Target, a DUF3768 domain-containing protein from Alphaproteobacteria: MAATAYQTVEPGQADYALIGQQNDAFRKGLPEGGEGIIVQTTAIDDMGPSYVAACLAQIVAYDDFTEDNDPHGTREMGFMEIMGRKVWFKIDLYDENYKYGTSAPTDLSKTRRVLTILFPSDY

Starting design, a 65-residue minibinder: RPLDDFPLPNNPEGIRAWQILKPLGYGDPSPEVRELIERARALLRAGDYEEALRVAEEAHRLARQ

Folding the sequences together gives this model.
């Protein structure tokens, strides 16, 4: 593996590796991911509970992060296929009131995660 | 800080630009980088994905200096 893909946190830059670790923990229901919620679009929900369960299971197991699809290593968006359909997830980092984006992304006490399950056409 | 709440583009260049831009907002970028981020976001909202990606890549390159 070449050592040039990601080496240091630059001044003014967030700690992307730590954010990624926290996002992984959140997807897996671990305490290192802090607090948050998981939601799905109406279109996903309309597929029924077995489909939603399949999405959730794959989200927990998801590890297909590459430089091409995750350029900062924050592991905050995934691209899946569930029963023959493309399904995405994304994680947004909010403040503690779910009102604005977080000003302290690595501080779990000030950050709340929202993981959204969606079809590509839903947005 | 505002969230990126515009529609996710169903376009490879748009998705790439969006993915590049979103984490740049987690830090405290220089004024020059911040201006490029805002310009690229406006291009994404306008559906100009090829140019949005070019500006996003420039923001990313400059942020690494």
């Amino acid at each position: 593996m070449a050592a040039t893909a990601y080496q240091t946190v630059e001044p003014g830059q967030a700690d992307y590796a730590l954010i990624g670790q926290q996002n992984d923990a959140f997807r897996k229901g671990l305490p290192e991911g802090g607090e948050g919620i998981i939601v799905q679009t109406t279109a996903i929900d309309d597929m029924g509970p077995s489909y939603v369960a399949a999405c959730l299971a794959q989200i927990v197991a998801y590890d297909d992060f590459t430089e091409d699809n995750d350029p900062h290593g924050t592991r905050e968006m995934g691209f899946m296929e569930i029963m023959g359909r493309k399904v995405w997830f994304k994680i947004d980092l909010y403040d503690e009131n779910y009102k604005y984006g977080t000003s302290a992304p690595t501080d779990l006490s000030k950050t709340r995660r929202v993981l959204t399950i969606l079809f590509p056409s839903d947005y | 800080r505002p969230l990126d709440d515009f529609p996710l583009p169903n376009n490879p260049e748009g998705i790439r630009a969006w993915q590049i831009l979103k984490p740049l907002g987690y830090g405290d970028p220089s004024p020059e980088v911040r201006e490029l981020i805002e310009r690229a976001r406006a291009l994404l909202r306008a559906g100009d994905y090829e140019e949005a990606l070019r500006v996003a890549e420039e923001a990313h390159r400059l942020a690494r200096q």

The site combined a hydrophobic patch (target Met77, Phe79 and Trp88), an acidic pair (target Glu76 and Asp92) and a target loop running from Glu67 through His72. The binder's first helix lay across all three, while its N-terminal loop reached toward target Tyr94, Gly101 and Tyr123. Every verdict on binding came from a predicted interface, so structures and outcomes alike were computed, not measured. Each mutant was built from the best design so far, called the baseline, and compared with it.

With L8P and Q19F in place, the binder was predicted to fall far short of the baseline. Binder Leu8 had rested against target Met77, Trp88, Lys90 and Tyr123, while binder Gln19 had hydrogen-bonded to the backbone of target Asn69. The mutant could not be placed reliably on the target. Proline may have distorted the loop, or phenylalanine may have crowded the interface, but the two effects could not be separated.

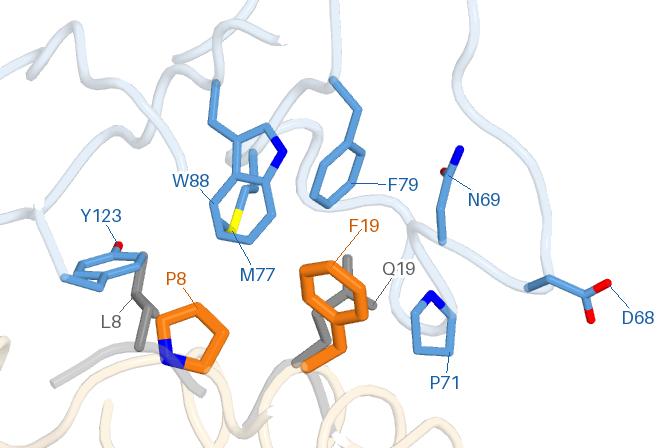
L8P and Q19F near target Asn69, Pro71, Met77, Trp88 and Tyr123, with old side chains gray, new ones orange and target residues blue. Only one of the repeated predictions is pictured each time, with dashes for its possible hydrogen bonds; the discussion ignores those that don't recur across predictions.

Predicted binding after K22R and Y26Q was far worse than that of the baseline. On the first helix, binder Lys22 had formed salt bridges with target Glu76 and Asp92. Binder Tyr26 had hydrogen-bonded to the same glutamate and packed against target Ile19 and Pro105. No dependable bound structure emerged. Arginine keeps the charge but changes its reach and shape, and glutamine gives up the aromatic ring, so either could have upset this arrangement.

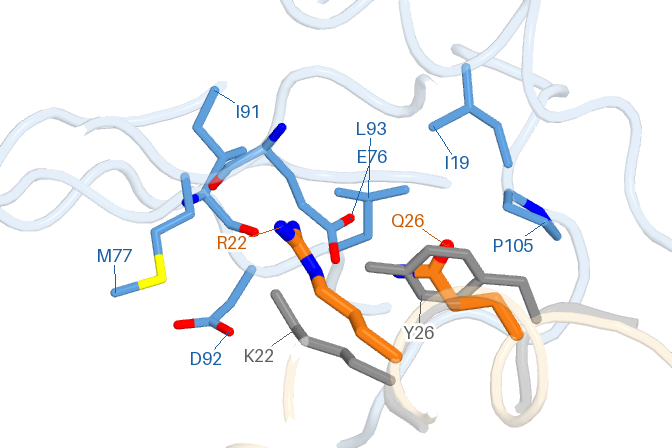
K22R and Y26Q, laid onto the earlier pose, near target Ile19, Glu76, Asp92 and Pro105.

The P23V edit badly hurt predicted binding. Binder Pro23 had nestled against target Tyr16, His72 and Thr74, with its backbone accepting a hydrogen bond from that tyrosine. Although valine is nonpolar and similar in size, the binder's position became uncertain. This suggested that the compact ring, or the shape it gave the helix, mattered more than hydrophobicity alone.

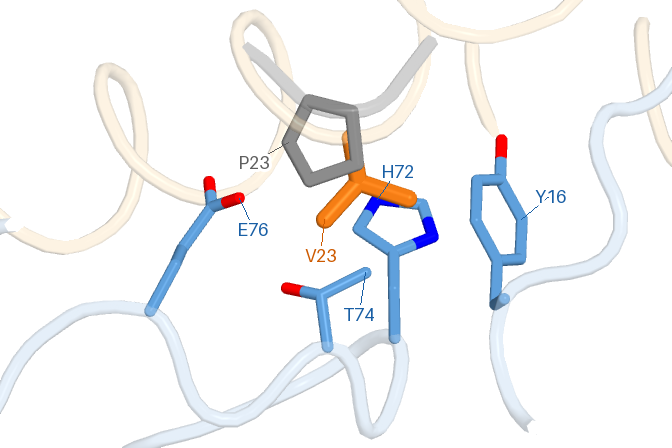
P23V, laid onto the earlier pose, beside target Tyr16, His72, Thr74 and Glu76.

With R1K and L3K in place, the binder roughly matched the baseline in predicted binding, and the edits were not kept. Binder Arg1 had shared a backbone hydrogen bond with target Gly101, and binder Leu3 had lain against target Tyr94 and Gly101. The new lysines only grazed the target around Lys99 and Tyr100, so the original contacts at this tip seemed dispensable.

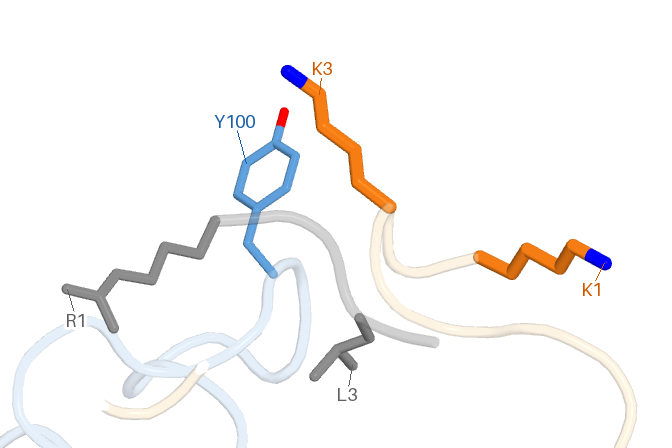
R1K and L3K near target Tyr100, with the old binder laid onto the new pose.

Modelled binding after I15V was about on par with the baseline. Valine, one carbon smaller than isoleucine, still reached target Phe79 and Trp88, which probably explained the tolerance. Elsewhere, binder Lys22 lost its salt bridge to target Glu76 without an evident penalty. The baseline kept Ile15.

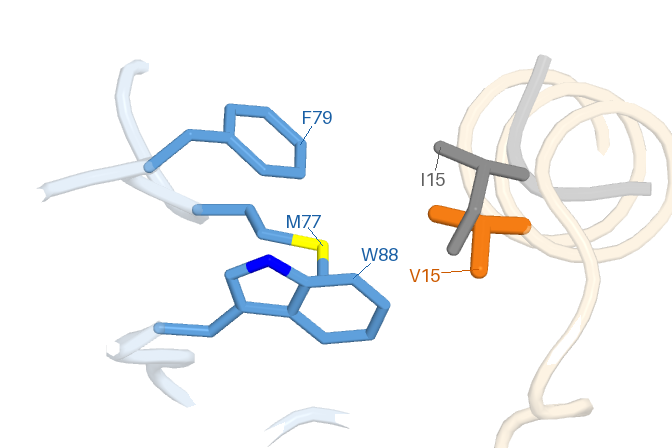
I15V beside target Met77, Phe79 and Trp88.

Together, Q19H and K22G severely hurt predicted binding and left no trustworthy pose. Binder Gln19 had contacted target Asn69, Pro71 and Met77, where a rigid histidine ring might fit differently. Glycine removed the binder amine that had engaged target Glu76, Asp92 and the Ile91 backbone, and it also tends to loosen helices. That loss was a plausible cause, though neither edit was tested alone.

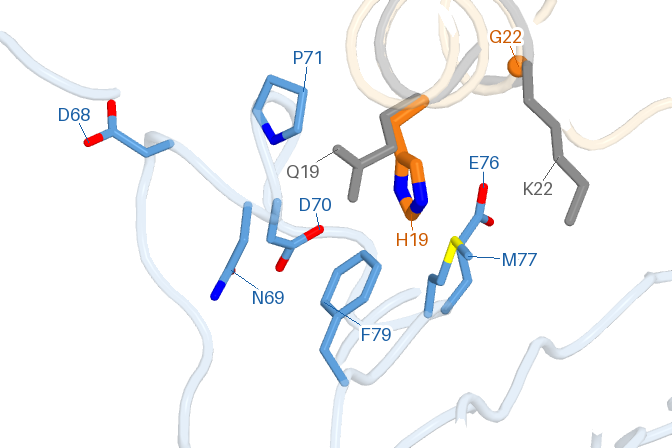
Q19H and K22G, laid onto the earlier pose, near target Asn69, Pro71, Glu76 and Met77.

Carrying L8M and Y26R, the binder was computed to underperform the baseline by a wide margin, with no clear placement on the target. Methionine kept binder position 8 nonpolar but changed the shape offered to target Met77 and Trp88. Arginine at binder position 26 could in principle pair with target Glu76, yet it may have been a poor substitute for a ring lying against target Ile19 and Pro105.

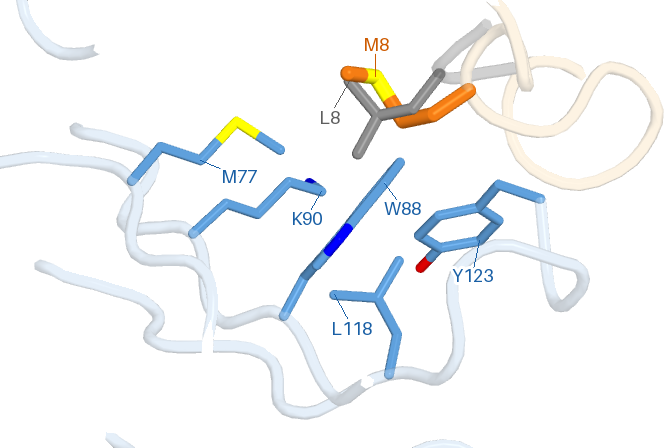
L8M, laid onto the earlier pose, among target Met77, Trp88, Lys90, Leu118 and Tyr123.

After R16L and I20Q, predicted binding was far weaker than the baseline's. Binder Arg16 had hydrogen-bonded to the backbone of target Glu67 and Asp68, which a leucine side chain cannot do. Binder Ile20 had offered a nonpolar surface to target Pro71, a role less suited to glutamine. The new pose was too uncertain to interpret, but both edits may have loosened the hold on the same target loop.

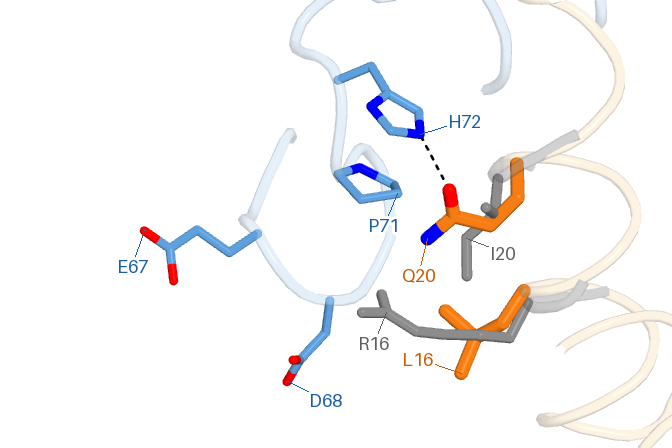
R16L and I20Q near target Glu67, Asp68, Pro71 and His72.

The I15L and Q19M edits helped predicted binding, and this mutant became the baseline. Binder Leu15 kept the contacts with target Phe79 and Trp88 and added Met77. Binder Met19 gave up glutamine's hydrogen bond but packed against target Asn69, Pro71, Met77 and, newly, Phe79. Binder Arg16 also gained a salt bridge with target Glu67. Fuller coverage of the hydrophobic patch was a likely reason for the gain, although neither edit could be credited alone.

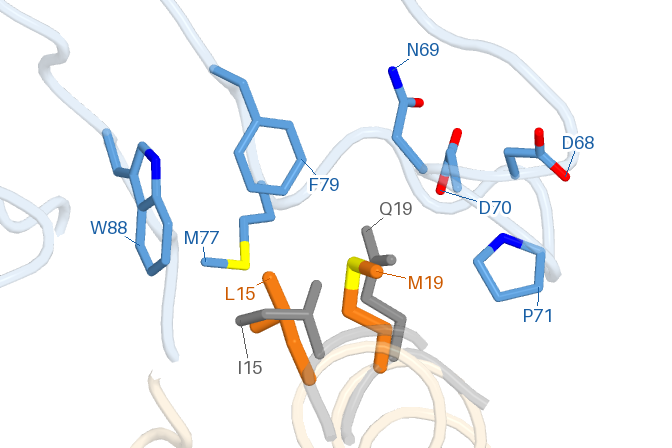
I15L and Q19M beside target Asn69, Pro71, Met77, Phe79 and Trp88.

With G27N in place, the binder was predicted to underperform the new baseline. Binder Gly27, just past the first helix, had only brushed target Gly12, Gln13 and Ala14. Asparagine pressed against them and hydrogen-bonded to target Tyr16 and the Ala14 backbone. However, binder Asp28 lost its backbone bond to target Gly12, and binder Arg16 lost its salt bridge. The new contacts may have come at the cost of a backbone arrangement that glycine allowed.

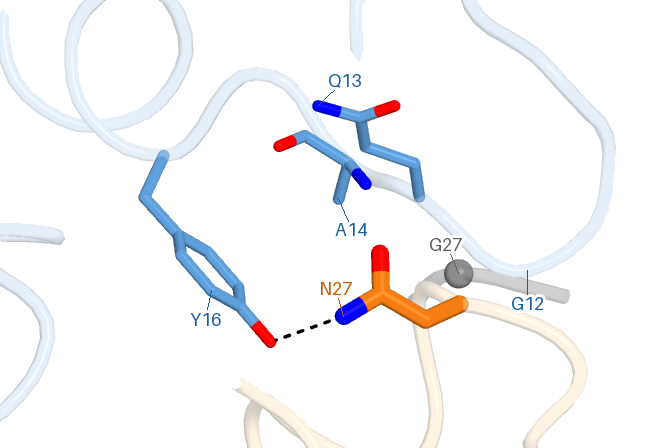
G27N beside target Gly12, Gln13, Ala14 and Tyr16.

Computed binding after M19N was worse than that of the baseline. Where binder Met19 had spanned target Asn69, Pro71, Met77 and Phe79, asparagine retained only Pro71, and the salt bridge from binder Arg16 to target Glu67 disappeared. A short polar side chain apparently could not reach the hydrophobic patch, which supported the value of methionine here.

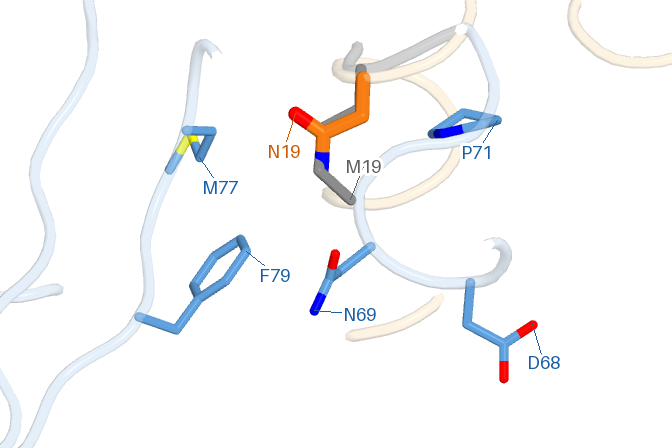
M19N near target Asn69, Pro71, Met77 and Phe79.

The Y26M and H60R edits greatly hurt predicted binding, and the complex could not be modelled with confidence. Methionine lacked the ring of binder Tyr26 and the hydroxyl that had bonded to target Glu76. Arginine replaced binder His60, which had leaned on target His72 from the third helix. As with the earlier Tyr26 replacements, the tyrosine looked important, but a partner edit clouded the inference.

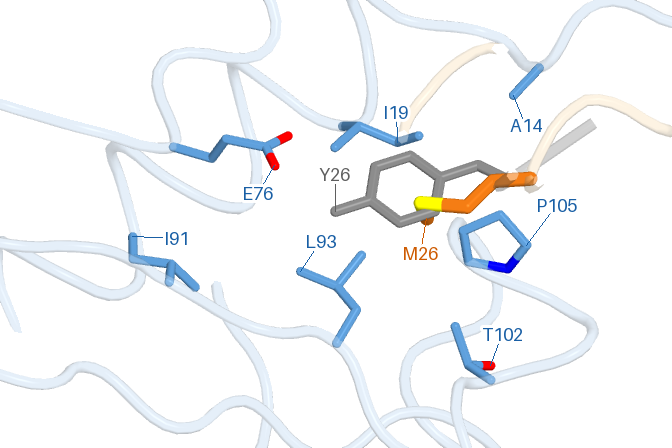
Y26M, laid onto the earlier pose, near target Ile19, Glu76 and Pro105.

With L15G and L24P, the binder trailed far behind the baseline in predicted binding and had no well-defined position. Glycine stripped away the binder side chain that had covered target Met77, Phe79 and Trp88. The other edit replaced a leucine touching target His72 and put a second proline directly after binder Pro23. Lost packing and a disturbed first helix were both plausible causes.

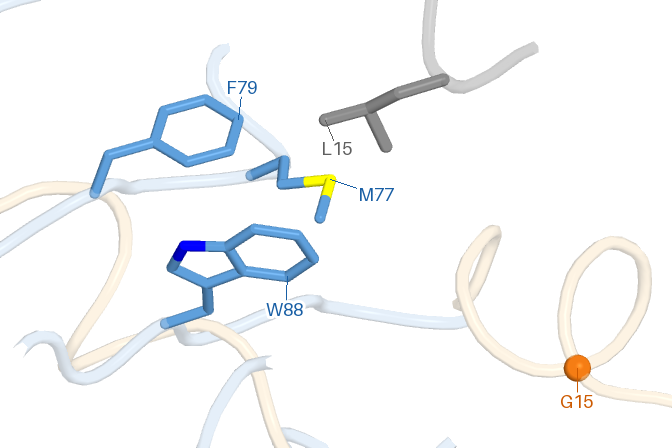
L15G, laid onto the earlier pose, beside target Met77, Phe79 and Trp88.

Binding after R16M and A63Q was predicted to be worse than the baseline's. Binder Met16 lay against target Asp68 but could make neither arginine's hydrogen bond to that backbone nor its salt bridge with target Glu67. On the third helix, binder Gln63 turned a faint contact into packing against target Gln13 and hydrogen bonds to the backbone of target Pro11 and Gly12. These additions seemingly did not repay the loss of a positive charge beside an acidic loop.

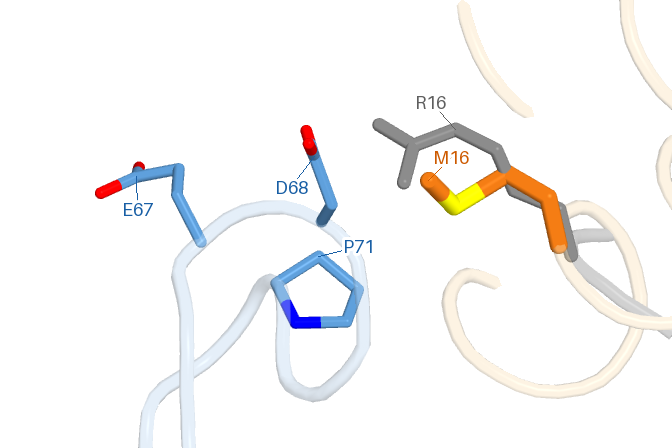
R16M near target Glu67, Asp68 and Pro71.

The W18Y and A40G edits improved predicted binding, and both were carried forward. Binder Trp18 had packed against target Met77, whereas the smaller tyrosine only skimmed target Met77, Lys90 and Asp92. Binder position 40, on the second helix, had no consistent target contact before or after. Binder Asn10 gained packing against target Pro120, but the contacts did not clearly explain the improvement or show which edit produced it.

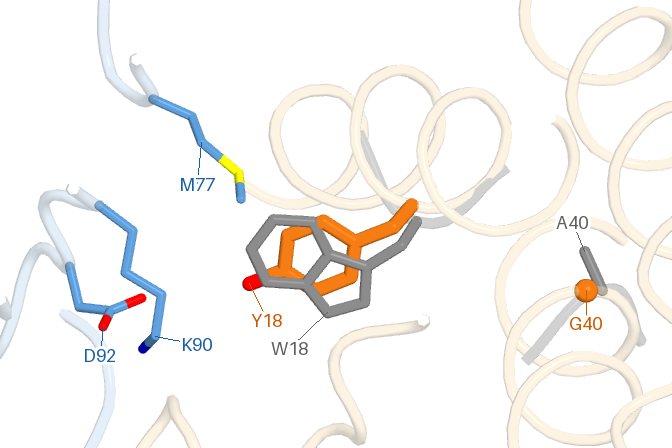
W18Y and A40G, with target Met77, Lys90 and Asp92.

With I20L in place, the binder was predicted to perform about as well as the baseline, which retained Ile20. Leucine still met target Pro71, though the backbone hydrogen bond to target His72 was gone, and binder Tyr18 settled against target Met77. Either branched nonpolar side chain appeared adequate for covering the proline ring.

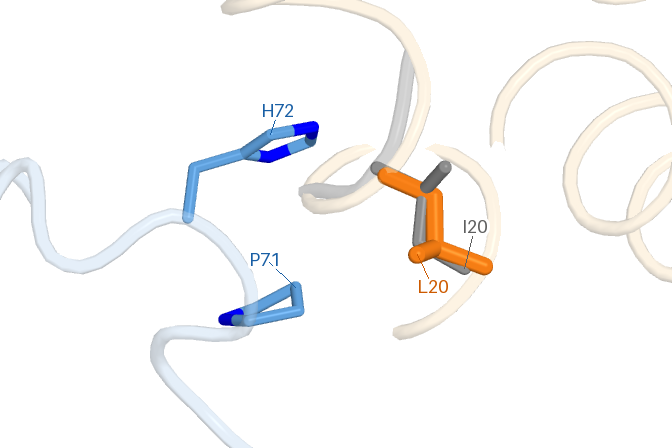
I20L beside target Pro71 and His72.

Predicted binding after L3F was better than that of the baseline, and the edit was kept. Binder Leu3 had touched target Tyr94, yet phenylalanine made no lasting target contact. Instead, binder Arg1 gained packing against target Gly101 and a hydrogen bond to the backbone of target Thr102, and binder Asp4 met target Tyr100. Binder Lys22 lost its bond to the target Ile91 backbone. The benefit was probably indirect, perhaps through a repositioned N-terminal loop.

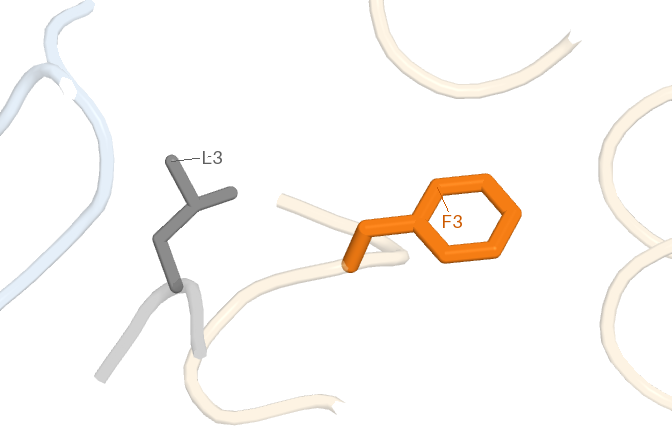
L3F, with the old binder laid onto the new pose and no target residue close enough to draw.

The best design carried L3F, I15L, W18Y, Q19M and A40G. Its interface was modelled with confidence, and it was predicted to bind far better than the starting design.

Final design: RPFDDFPLPNNPEGLRAYMILKPLGYGDPSPEVRELIERGRALLRAGDYEEALRVAEEAHRLARQ

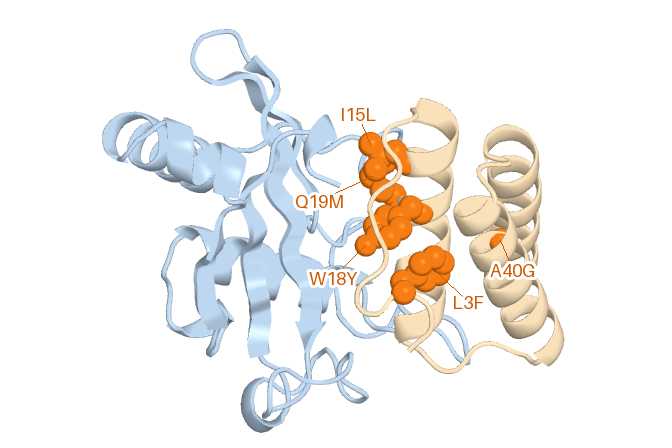
The whole final complex, with the target pale blue, the binder pale orange and side chains that differ from the start as orange spheres.

Overall, the predictions favored a helix presenting well-fitted nonpolar side chains to target Met77, Phe79, Trp88 and Pro71. That meant an aliphatic residue at binder position 15, a long, flexible methionine at 19, and isoleucine or leucine at 20, with binder Leu8 joining from the loop. Around this core, they favored binder Arg16 against the acidic target loop, binder Lys22 between target Glu76 and Asp92, and binder Tyr26 bonded to target Glu76, although the evidence for these and for Leu8 came from paired edits. Single edits supported binder Pro23 against target Tyr16 and His72, glycine at binder position 27, and phenylalanine at 3, which seemed to act through its neighbors.

The predictions disfavored a short polar residue at binder position 19, valine at 23 and asparagine at 27. Mutants that removed the binder's charged anchors or Tyr26, or put new glycines or prolines into the first helix, also fared poorly. Extra hydrogen bonds at the edge of the site brought no predicted gain when established contacts were lost along the way.